# Editing a helical minibinder against a Rhizobium GFA family protein

The starting design was a 91-residue minibinder that laid two helices against its target, a GFA family protein from Rhizobium. All structures and binding outcomes described here were computed, and none was measured.

Target sequence: MEGVDEDRGSCRCGQVTLKVKSRPLMTMACHCKGCQRMTASAYSLSALFPDDCVEITGLVPVIGGMHGELRHHFCPQCLSWIFTRAEMMGPLINIRATMLDSTAELAPFIETCVAEKLPWVTVPARHSYAQFPLMEDFPKLMGEFAETCA

Starting binder: GEIIRAQIALTRQYIKFNKFILGFFIEQFNKAKRALRKVKNKGSRRAKRLRKDISQHRRTIKKFRKIIKMLKKRLRRLKAMNGEPDDDDDD

The predicted pose of the binder on its target:
């Protein structure tokens, strides 16, 4: 399965634009109640990248949702949830996959917070977690994901 | 008390997580370097891609090391506030 090395994207109104210069490190579906509420949907779909592989231009995103270690960023015009950062968890940026033009290539590889999943939802993730994978297992998952995209 | 101890535990977890991800990028960096040495045509599209990957991984590694250093400094400060000795095992 050949992944996309470069991609572009935007929020719904087009006023915040994205350029991605690498393949994602991971694709994830999160079923937690917070993600359901923030997306007004069954789950959040995201793709994780090294921070300096993503260029963000246009309007300056605003931080919203729930503040804490996770900084959720939204378009100030259309309120699309675009990406999330957590400084303490490294130089990584978690892009809402549907903001990228190549979303069709970004099926979730893992799913998290399945304990909170709506009972009528099924996603094609290869790994399912009631909450989150163990920290020490995440590099192995990233390695497995990279092999499926090569 | 309890708040500081919880912050110490959380900071230790952040350090572990960052070290695990740093290890992944070091492995990817080394793989790309080995692959570049095996490329016959150093001007090829593949060689250019590998050099781009190496440069990107090097920058990411530097950023992870910087964050780990900051977290270790934060951990030492939290332990001092809690009356704990500076324990080299937290490196």
């Amino acid at each position: 399965m050949e992944g996309v090395d470069e991609d572009r994207g935007s929020c719904r109104c087009g006023q915040v634009t994205l350029k991605v210069k690498s393949r994602p490190l991971m694709t994830m579906a999160c079923h937690c109640k917070g993600c359901q509420r923030m997306t007004a949907s069954a789950y959040s779909l995201s793709a994780l990248f090294p921070d300096d592989c993503v260029e963000i231009t246009g309007l300056v995103p605003v931080i919203g949702g729930m503040h804490g270690e996770l900084r959720h960023h939204f378009c100030p015009q259309c309120l699309s949830w675009i990406f999330t950062r957590a400084e303490m968890m490294g130089p990584l940026i978690n892009i809402r996959a549907t903001m990228l033009d190549s979303t069709a290539e970004l099926a979730p590889f893992i799913e998290t917070c399945v304990a909170e999943k709506l009972p009528w939802v099924t996603v094609p993730a290869r790994h399912s977690y009631a909450q989150f994978p163990l920290m020490e297992d995440f590099p192995k998952l990233m390695g497995e994901f990279a092999e499926t995209c090569a | 008390g309890e708040i500081i101890r919880a912050q110490i535990a959380l900071t230790r977890q952040y350090i572990k997580f960052n070290k695990f991800i740093l290890g992944f990028f070091i492995e990817q960096f080394n793989k790309a370097k080995r692959a570049l040495r095996k490329v016959k045509n150093k001007g090829s599209r593949r060689a250019k891609r590998l050099r781009k990957d190496i440069s990107q991984h090097r920058r990411t590694i530097k950023k992870f090391r910087k964050i780990i250093k900051m977290l270790k400094k934060r951990l030492r400060r939290l332990k001092a506030m809690n009356g704990e000795p500076d324990d080299d095992d937290d490196d």

On binder helix 1, Q13, F17, F20, I21 and F24 lined a helical stretch of the target running from M135 to M142. Y14 and N18 met the region around target M88, while F25 reached target L25 and P50. On helix 2, K63, F64 and I67 covered the target's G90–L92 segment, M70 and R74 touched target M88, and R59 formed a salt bridge with target D52.

Each trial edited the current lead, meaning the best design so far, and was compared with it. Edited positions always belong to the binder.

## Helix 1 beside target M135 and E136

Trial 1 made the edit F20L, replacing a ring that lay against target M135, E136 and P139. Predicted affinity turned out higher. L20 kept M135 and E136 but let go of P139, and binder I21 lost target F138. Meanwhile, binder K16 gained contact with target M135 and a salt bridge to E136. Leucine, smaller but still hydrophobic, may have let this part of the helix settle more comfortably. The edited design became the current lead.

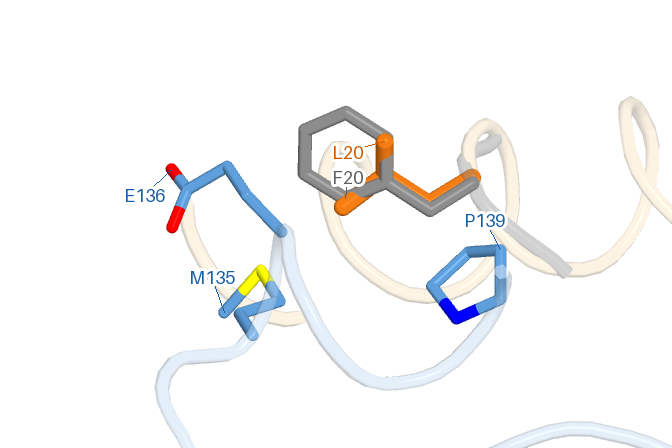
F20L beside target M135, E136 and P139, with the old side chain gray, the new one orange and target residues blue. Here and below, any dashes link polar atoms that lie close in one sampled model; a bond that most other predictions lack is treated as absent in the text.

## Positions along both helices

Trial 2 combined K16R with F64Y on helix 2. K16 had touched target M135 and paired with E136, and F64 had covered target G90, P91 and L92. The computed call was no difference. R16 lacked the salt bridge and Y64 lost L92, while binder K63 reached target D52. These small shifts may have balanced out, and neither edit was kept.

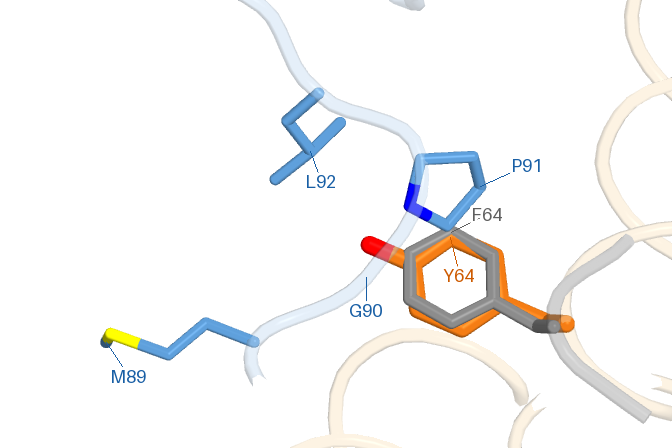
F64Y with target M89, G90, P91 and L92.

Trial 3 tested A47G, at a helix 2 position with no lasting hold on the target. With this edit, the complex was predicted to be as stable as before. G47 made no contact either. Glycine tends to weaken helices, but no cost showed here, and the lead stood.

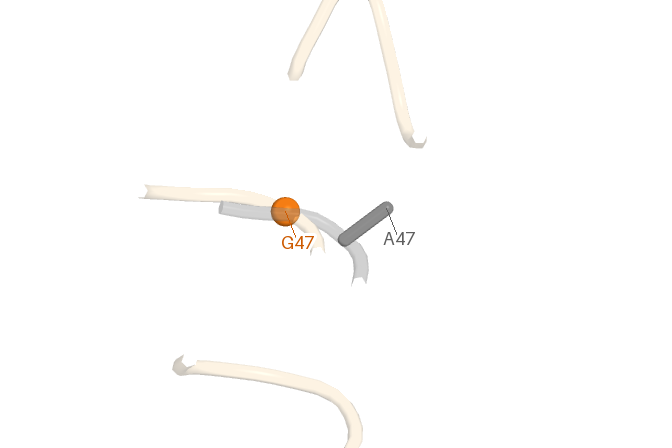
A47G, with no target residue near enough to draw.

Trial 4 paired Q13Y, next to target M135, with I67T, where isoleucine rested on target G90 and P91. Predicted binding stayed level. Y13 still met M135, and the smaller, more polar T67 kept only G90. New contacts from binder K63 to target D52 and binder L71 to target M88 perhaps compensated. Neither edit was retained.

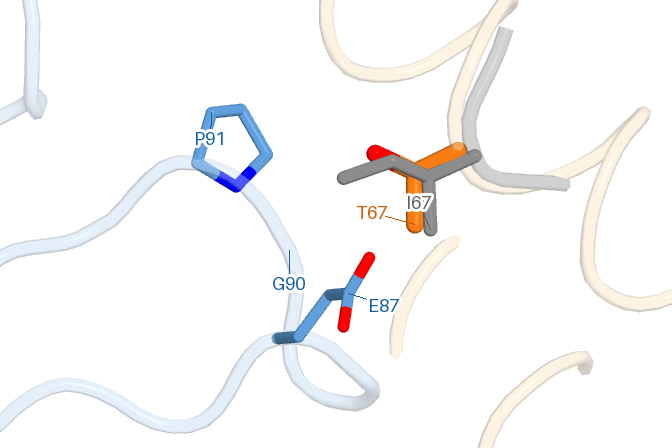
I67T with target E87, G90 and P91.

## The helix 1 face along target M135–M142

Trial 5 introduced Q13F alone, again where glutamine touched target M135. Against the current lead, the modelled outcome was a wash. Methionine often sits well against aromatic rings, but F13 found no further partner, which may explain why it added nothing. Q13 stayed.

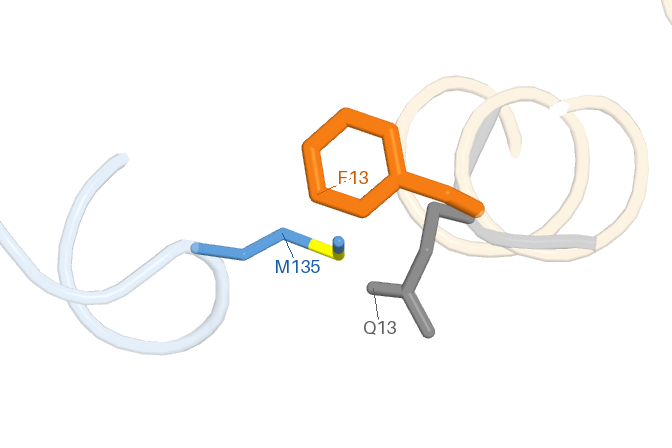
Q13F beside target M135.

Trial 6 brought together Q13K and K16R. Both original residues touched target M135, and K16 also paired with target E136. Predicted affinity was essentially unchanged. K13 and R16 both reached M135, but neither bridged to E136, so the added positive charge apparently went unused. The lead remained as it was.

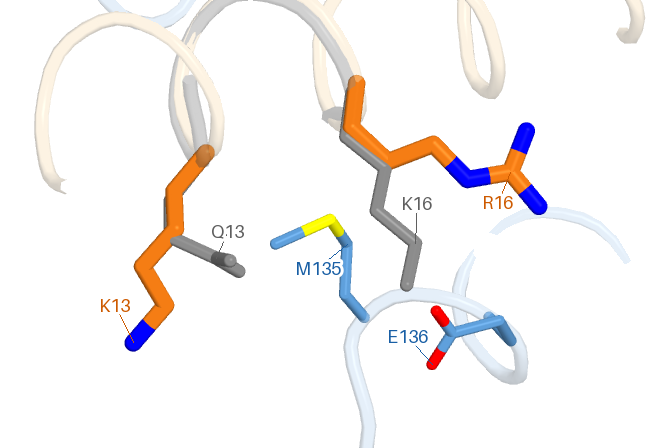
K16R and Q13K with target M135 and E136.

Trial 7 combined Q13D, beside target M135, with F24I, where the ring lay across target P139 and M142. The computed call was far worse, and the pair was dropped. Both new residues kept the old partners, but binder K16 and L20 lost M135, while binder K63 gained target D52. Shorter, branched isoleucine may have filled the ring's space poorly and shifted the helix, though the trial did not separate its effect from the aspartate's.

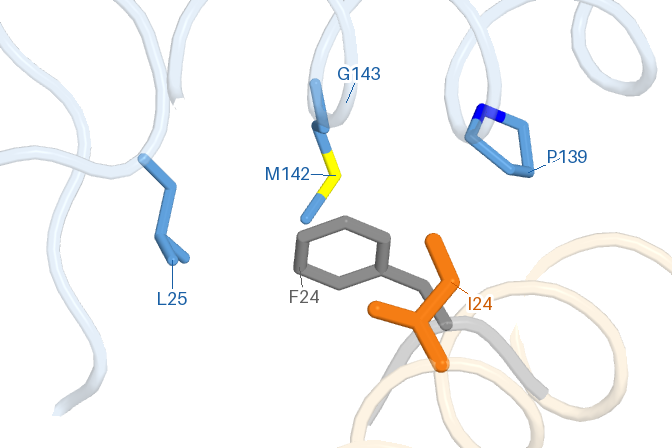
F24I with target L25, P139, M142 and G143.

Trial 8 made Q13A and L20E, changing residues that both met target M135, with L20 also against target E136. The resulting complex was predicted to be less stable. A13 only grazed M135, and E20 left it to lie against E136 and P139. Binder K16 also lost M135, and F24 lost P139. Reduced cover over the methionine and an acid placed beside an acid were both plausible causes. Neither edit was carried forward.

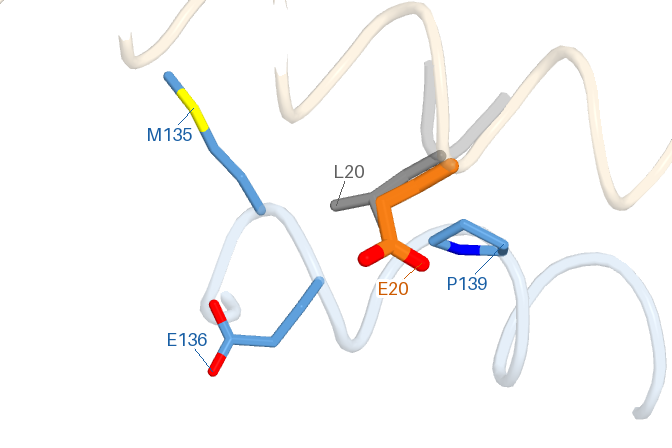
L20E with target M135, E136 and P139.

## Charged side chains and the target's N-terminal end

Trial 9 joined K16R, at the salt bridge to target E136, with R46A on helix 2, where arginine just brushed target E2. Modelled binding held level. R16 kept both the bridge and the contact with target M135, while A46 had no stable partner. The faint E2 contact seemed dispensable, and the lead did not change.

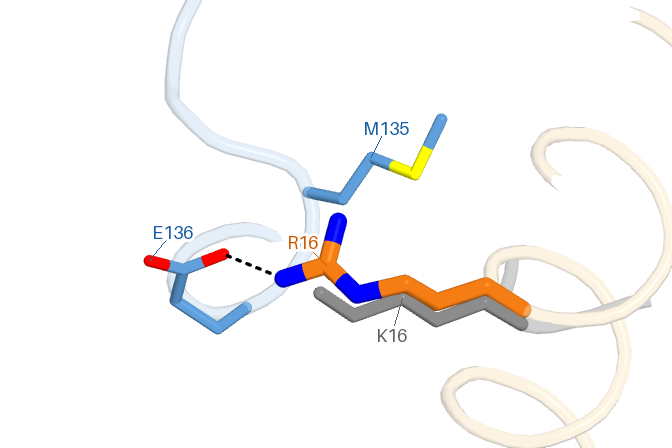
K16R with target M135 and E136.

Trial 10 tested K52L, removing a helix 2 lysine that formed salt bridges with target D5 and E6. The predicted outcome, relative to the lead, was neither gain nor loss. L52 merely skimmed target V4. Salt bridges exposed to water often contribute little, which may have been true of these. K52 stayed.

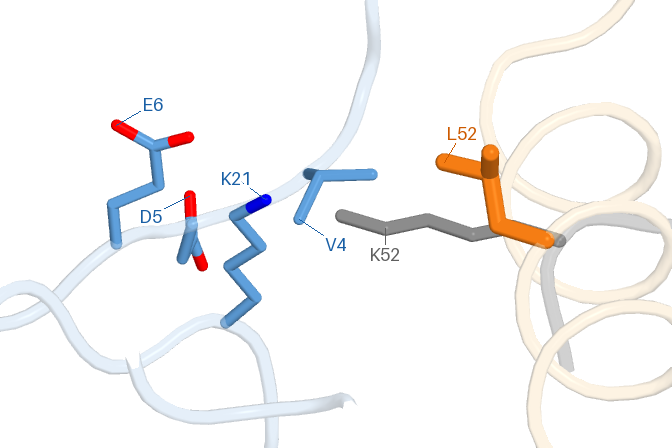
K52L with target V4, D5, E6 and K21.

Trial 11 combined K16S with R45L. K16 had engaged target M135 and E136, and R45 on helix 2 had leaned on target E2. Computed affinity turned out about the same. S16 scarcely reached M135 and made no salt bridge, and L45 had no persistent contact. This suggested that the bridge from position 16 was not essential. Both edits were set aside.

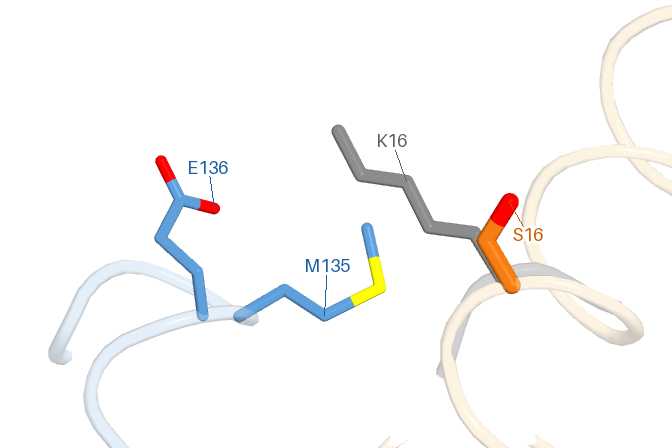
K16S with target M135 and E136.

## Around target E69 and E87–L92

Trial 12 paired Y14K with K16R. On helix 1, Y14 had rested against target E69, M88 and M89, while K16 met target M135 and E136. The computed call was better, and both edits entered the current lead.

K14 formed salt bridges with target E69 and E87 and still lay against M88, and R16 paired with E136 but left M135. Binder L10 gained target E69, F17 gained M88, and N18 made a hydrogen bond to the E87 backbone. Binder F64 lost target G90, and R74 lost M88. Lysine plausibly suited this spot because its carbon chain could cover methionine while its charged tip reached the acids. Earlier pairs containing K16R had been neutral, which pointed toward Y14K, but that edit was never tested alone.

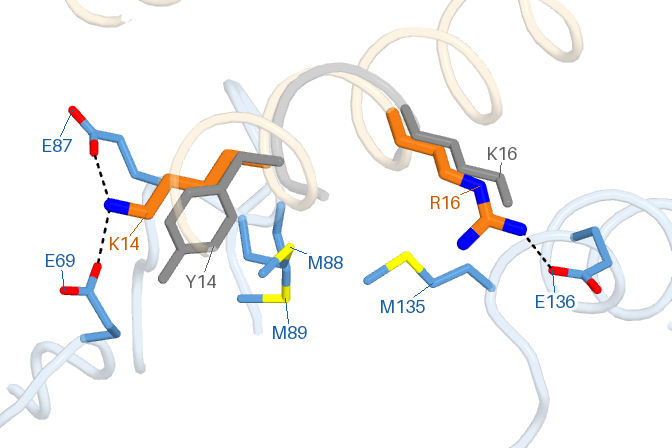
Y14K and K16R with target E69, E87, M88, M89, M135 and E136.

Trial 13 applied N18Q and M70V to this new lead. N18 had hydrogen-bonded to the backbone of target E87 and M88, and M70 had only lightly touched E87. The complex was expected to be about as stable as before. Q18 preserved the bonds and added contact with target M88 and G90, while V70 fell out of reach. Either amide seemed able to serve the backbone, and neither edit was kept.

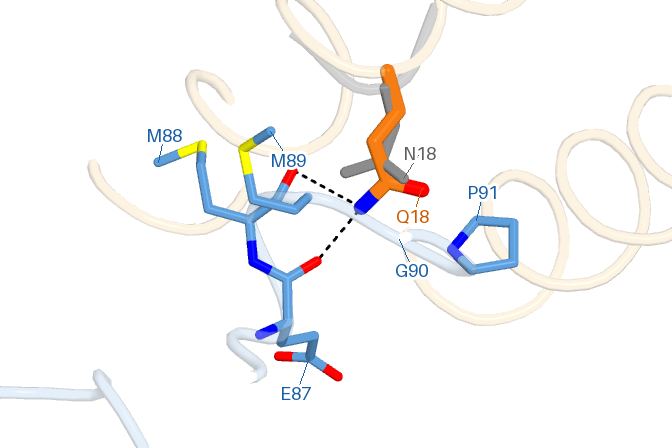
N18Q with target E87, M88, M89, G90 and P91.

Trial 14 combined Q13D, beside target M135, with F64Y, where the ring sat on target P91 and L92. Predicted binding stayed level, leaving the lead in place. D13 kept M135, and Y64 added contact with target M89 and G90 and a hydrogen bond to the M89 backbone. Binder K31 and K63 formed salt bridges with target E147 and D52, respectively. The contacts did not explain the lack of improvement. Tolerance of D13 here, albeit in a different lead, made F24I the likelier cause of the loss in trial 7.

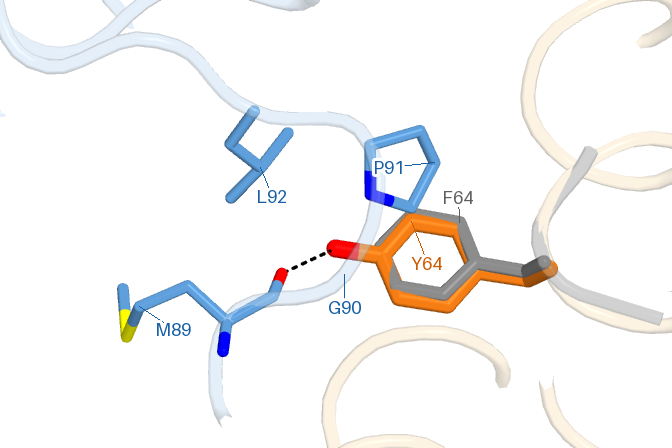
F64Y with target M89, G90, P91 and L92.

## Outlying positions and the helix 2 face

Trial 15 made K19L on helix 1 and P85D in the binder's tail, where neither residue had regular contact with the target. The modelled result against the lead was a wash. The replacements also stayed clear, probably too far away to matter. Binder R49 paired with target D5 and Q56 bonded to the backbone of target K21, without evident benefit. The edits were not adopted.

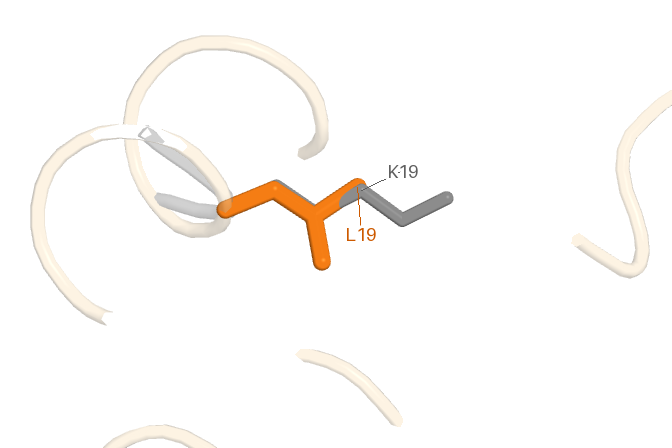
K19L, with no target residue close enough to show.

Trial 16 tried I67V, where isoleucine lay on target G90 and P91, and M70R, where methionine grazed target E87. Predicted affinity came out unchanged. The shorter V67 hardly reached its partners, while R70 formed a salt bridge with E87. The two effects may have cancelled, or both may have been small. The lead stood.

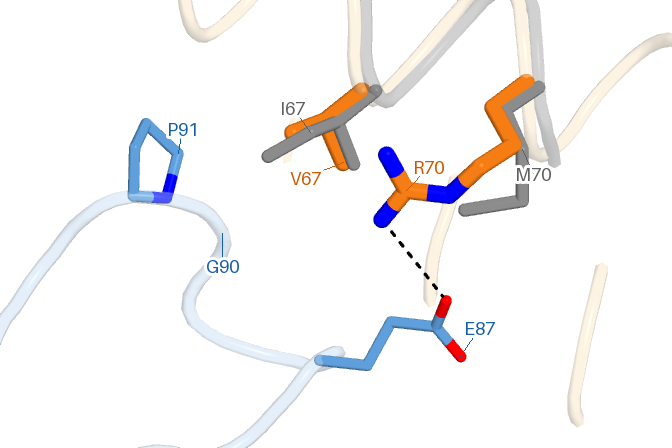
I67V and M70R with target E87, G90 and P91.

Trial 17 paired R49E with I67F. R49 had sat near the like-charged target R23, and I67 against target G90 and P91. The computed call was no difference. E49 removed the like-charge pairing but found no partner, and F67 extended to target E87. Binder I21 also gained target M89 and L92. Position 67 appeared to accept side chains of quite different sizes, and neither edit was retained.

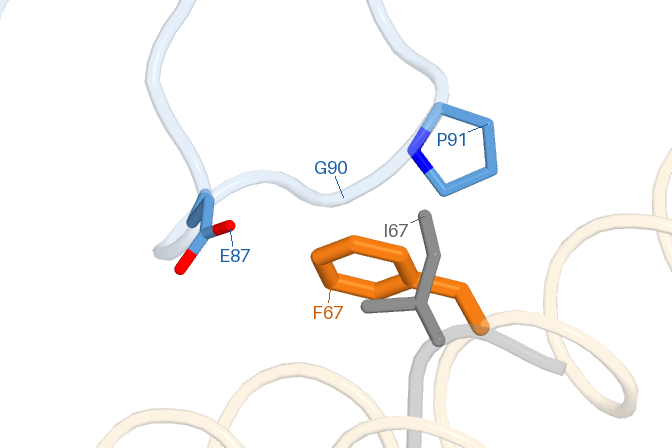
I67F with target E87, G90 and P91.

Trial 18 combined R59Y, at the salt bridge to target D52, with F64Y, over target P91 and L92. With these edits, the complex was predicted to be just as stable. Y59 lay against D52 without a charge pair, and Y64 again bonded to the target M89 backbone. Binder D53 also paired with target R23. The new polar contacts may have only offset the lost one, and the lead was unchanged.

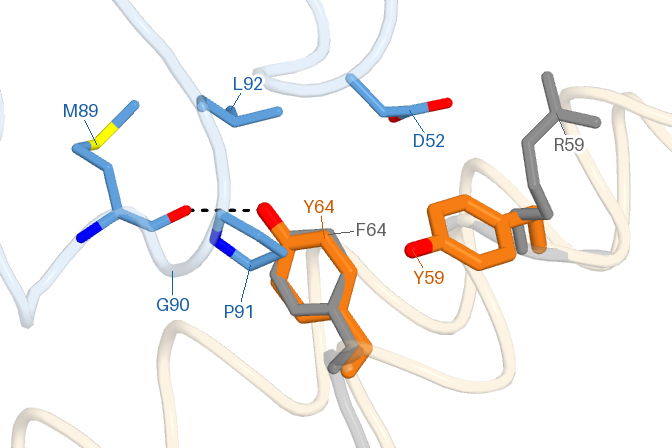
F64Y and R59Y with target D52, M89, G90, P91 and L92.

## What the target wants from a binder

The best design overall came from trial 12 and carried Y14K, K16R and F20L. It was predicted to bind better than the start, with a confidently modelled interface.

Final binder: GEIIRAQIALTRQKIRFNKLILGFFIEQFNKAKRALRKVKNKGSRRAKRLRKDISQHRRTIKKFRKIIKMLKKRLRRLKAMNGEPDDDDDD

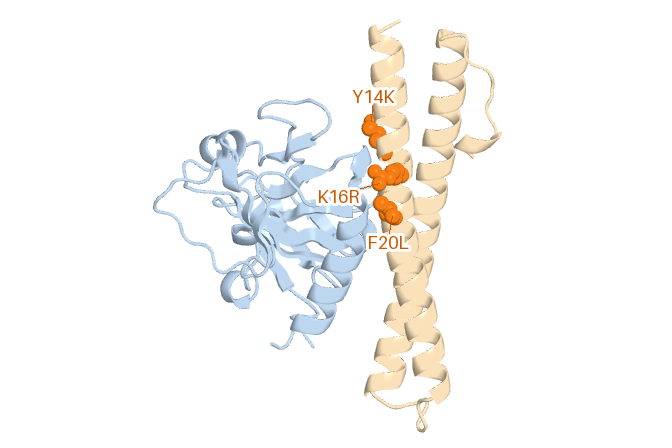
The final complex, with the target pale blue, the binder pale orange and side chains that differ from the start as orange spheres.

The predictions favored a hydrophobic helix 1 face along target M135–M142, with leucine preferred to phenylalanine at position 20 and the ring kept at 24. F17, I21 and F25 completed this face, though they were never varied. Beside it, the favored design had lysine at 14 between target E69 and E87, and an amide at 18 for the E87–M88 backbone. On helix 2, position 64 covered target P91 with either phenylalanine or tyrosine.

Positions 13, 16 and 67 appeared permissive, and adding or removing peripheral salt bridges made little predicted difference. The combinations to avoid were Q13D with F24I, by a wide margin, and Q13A with L20E. Both loosened the binder's cover of target M135, so the predictions favored keeping that patch covered and keeping negative charge at position 20 away from target E136.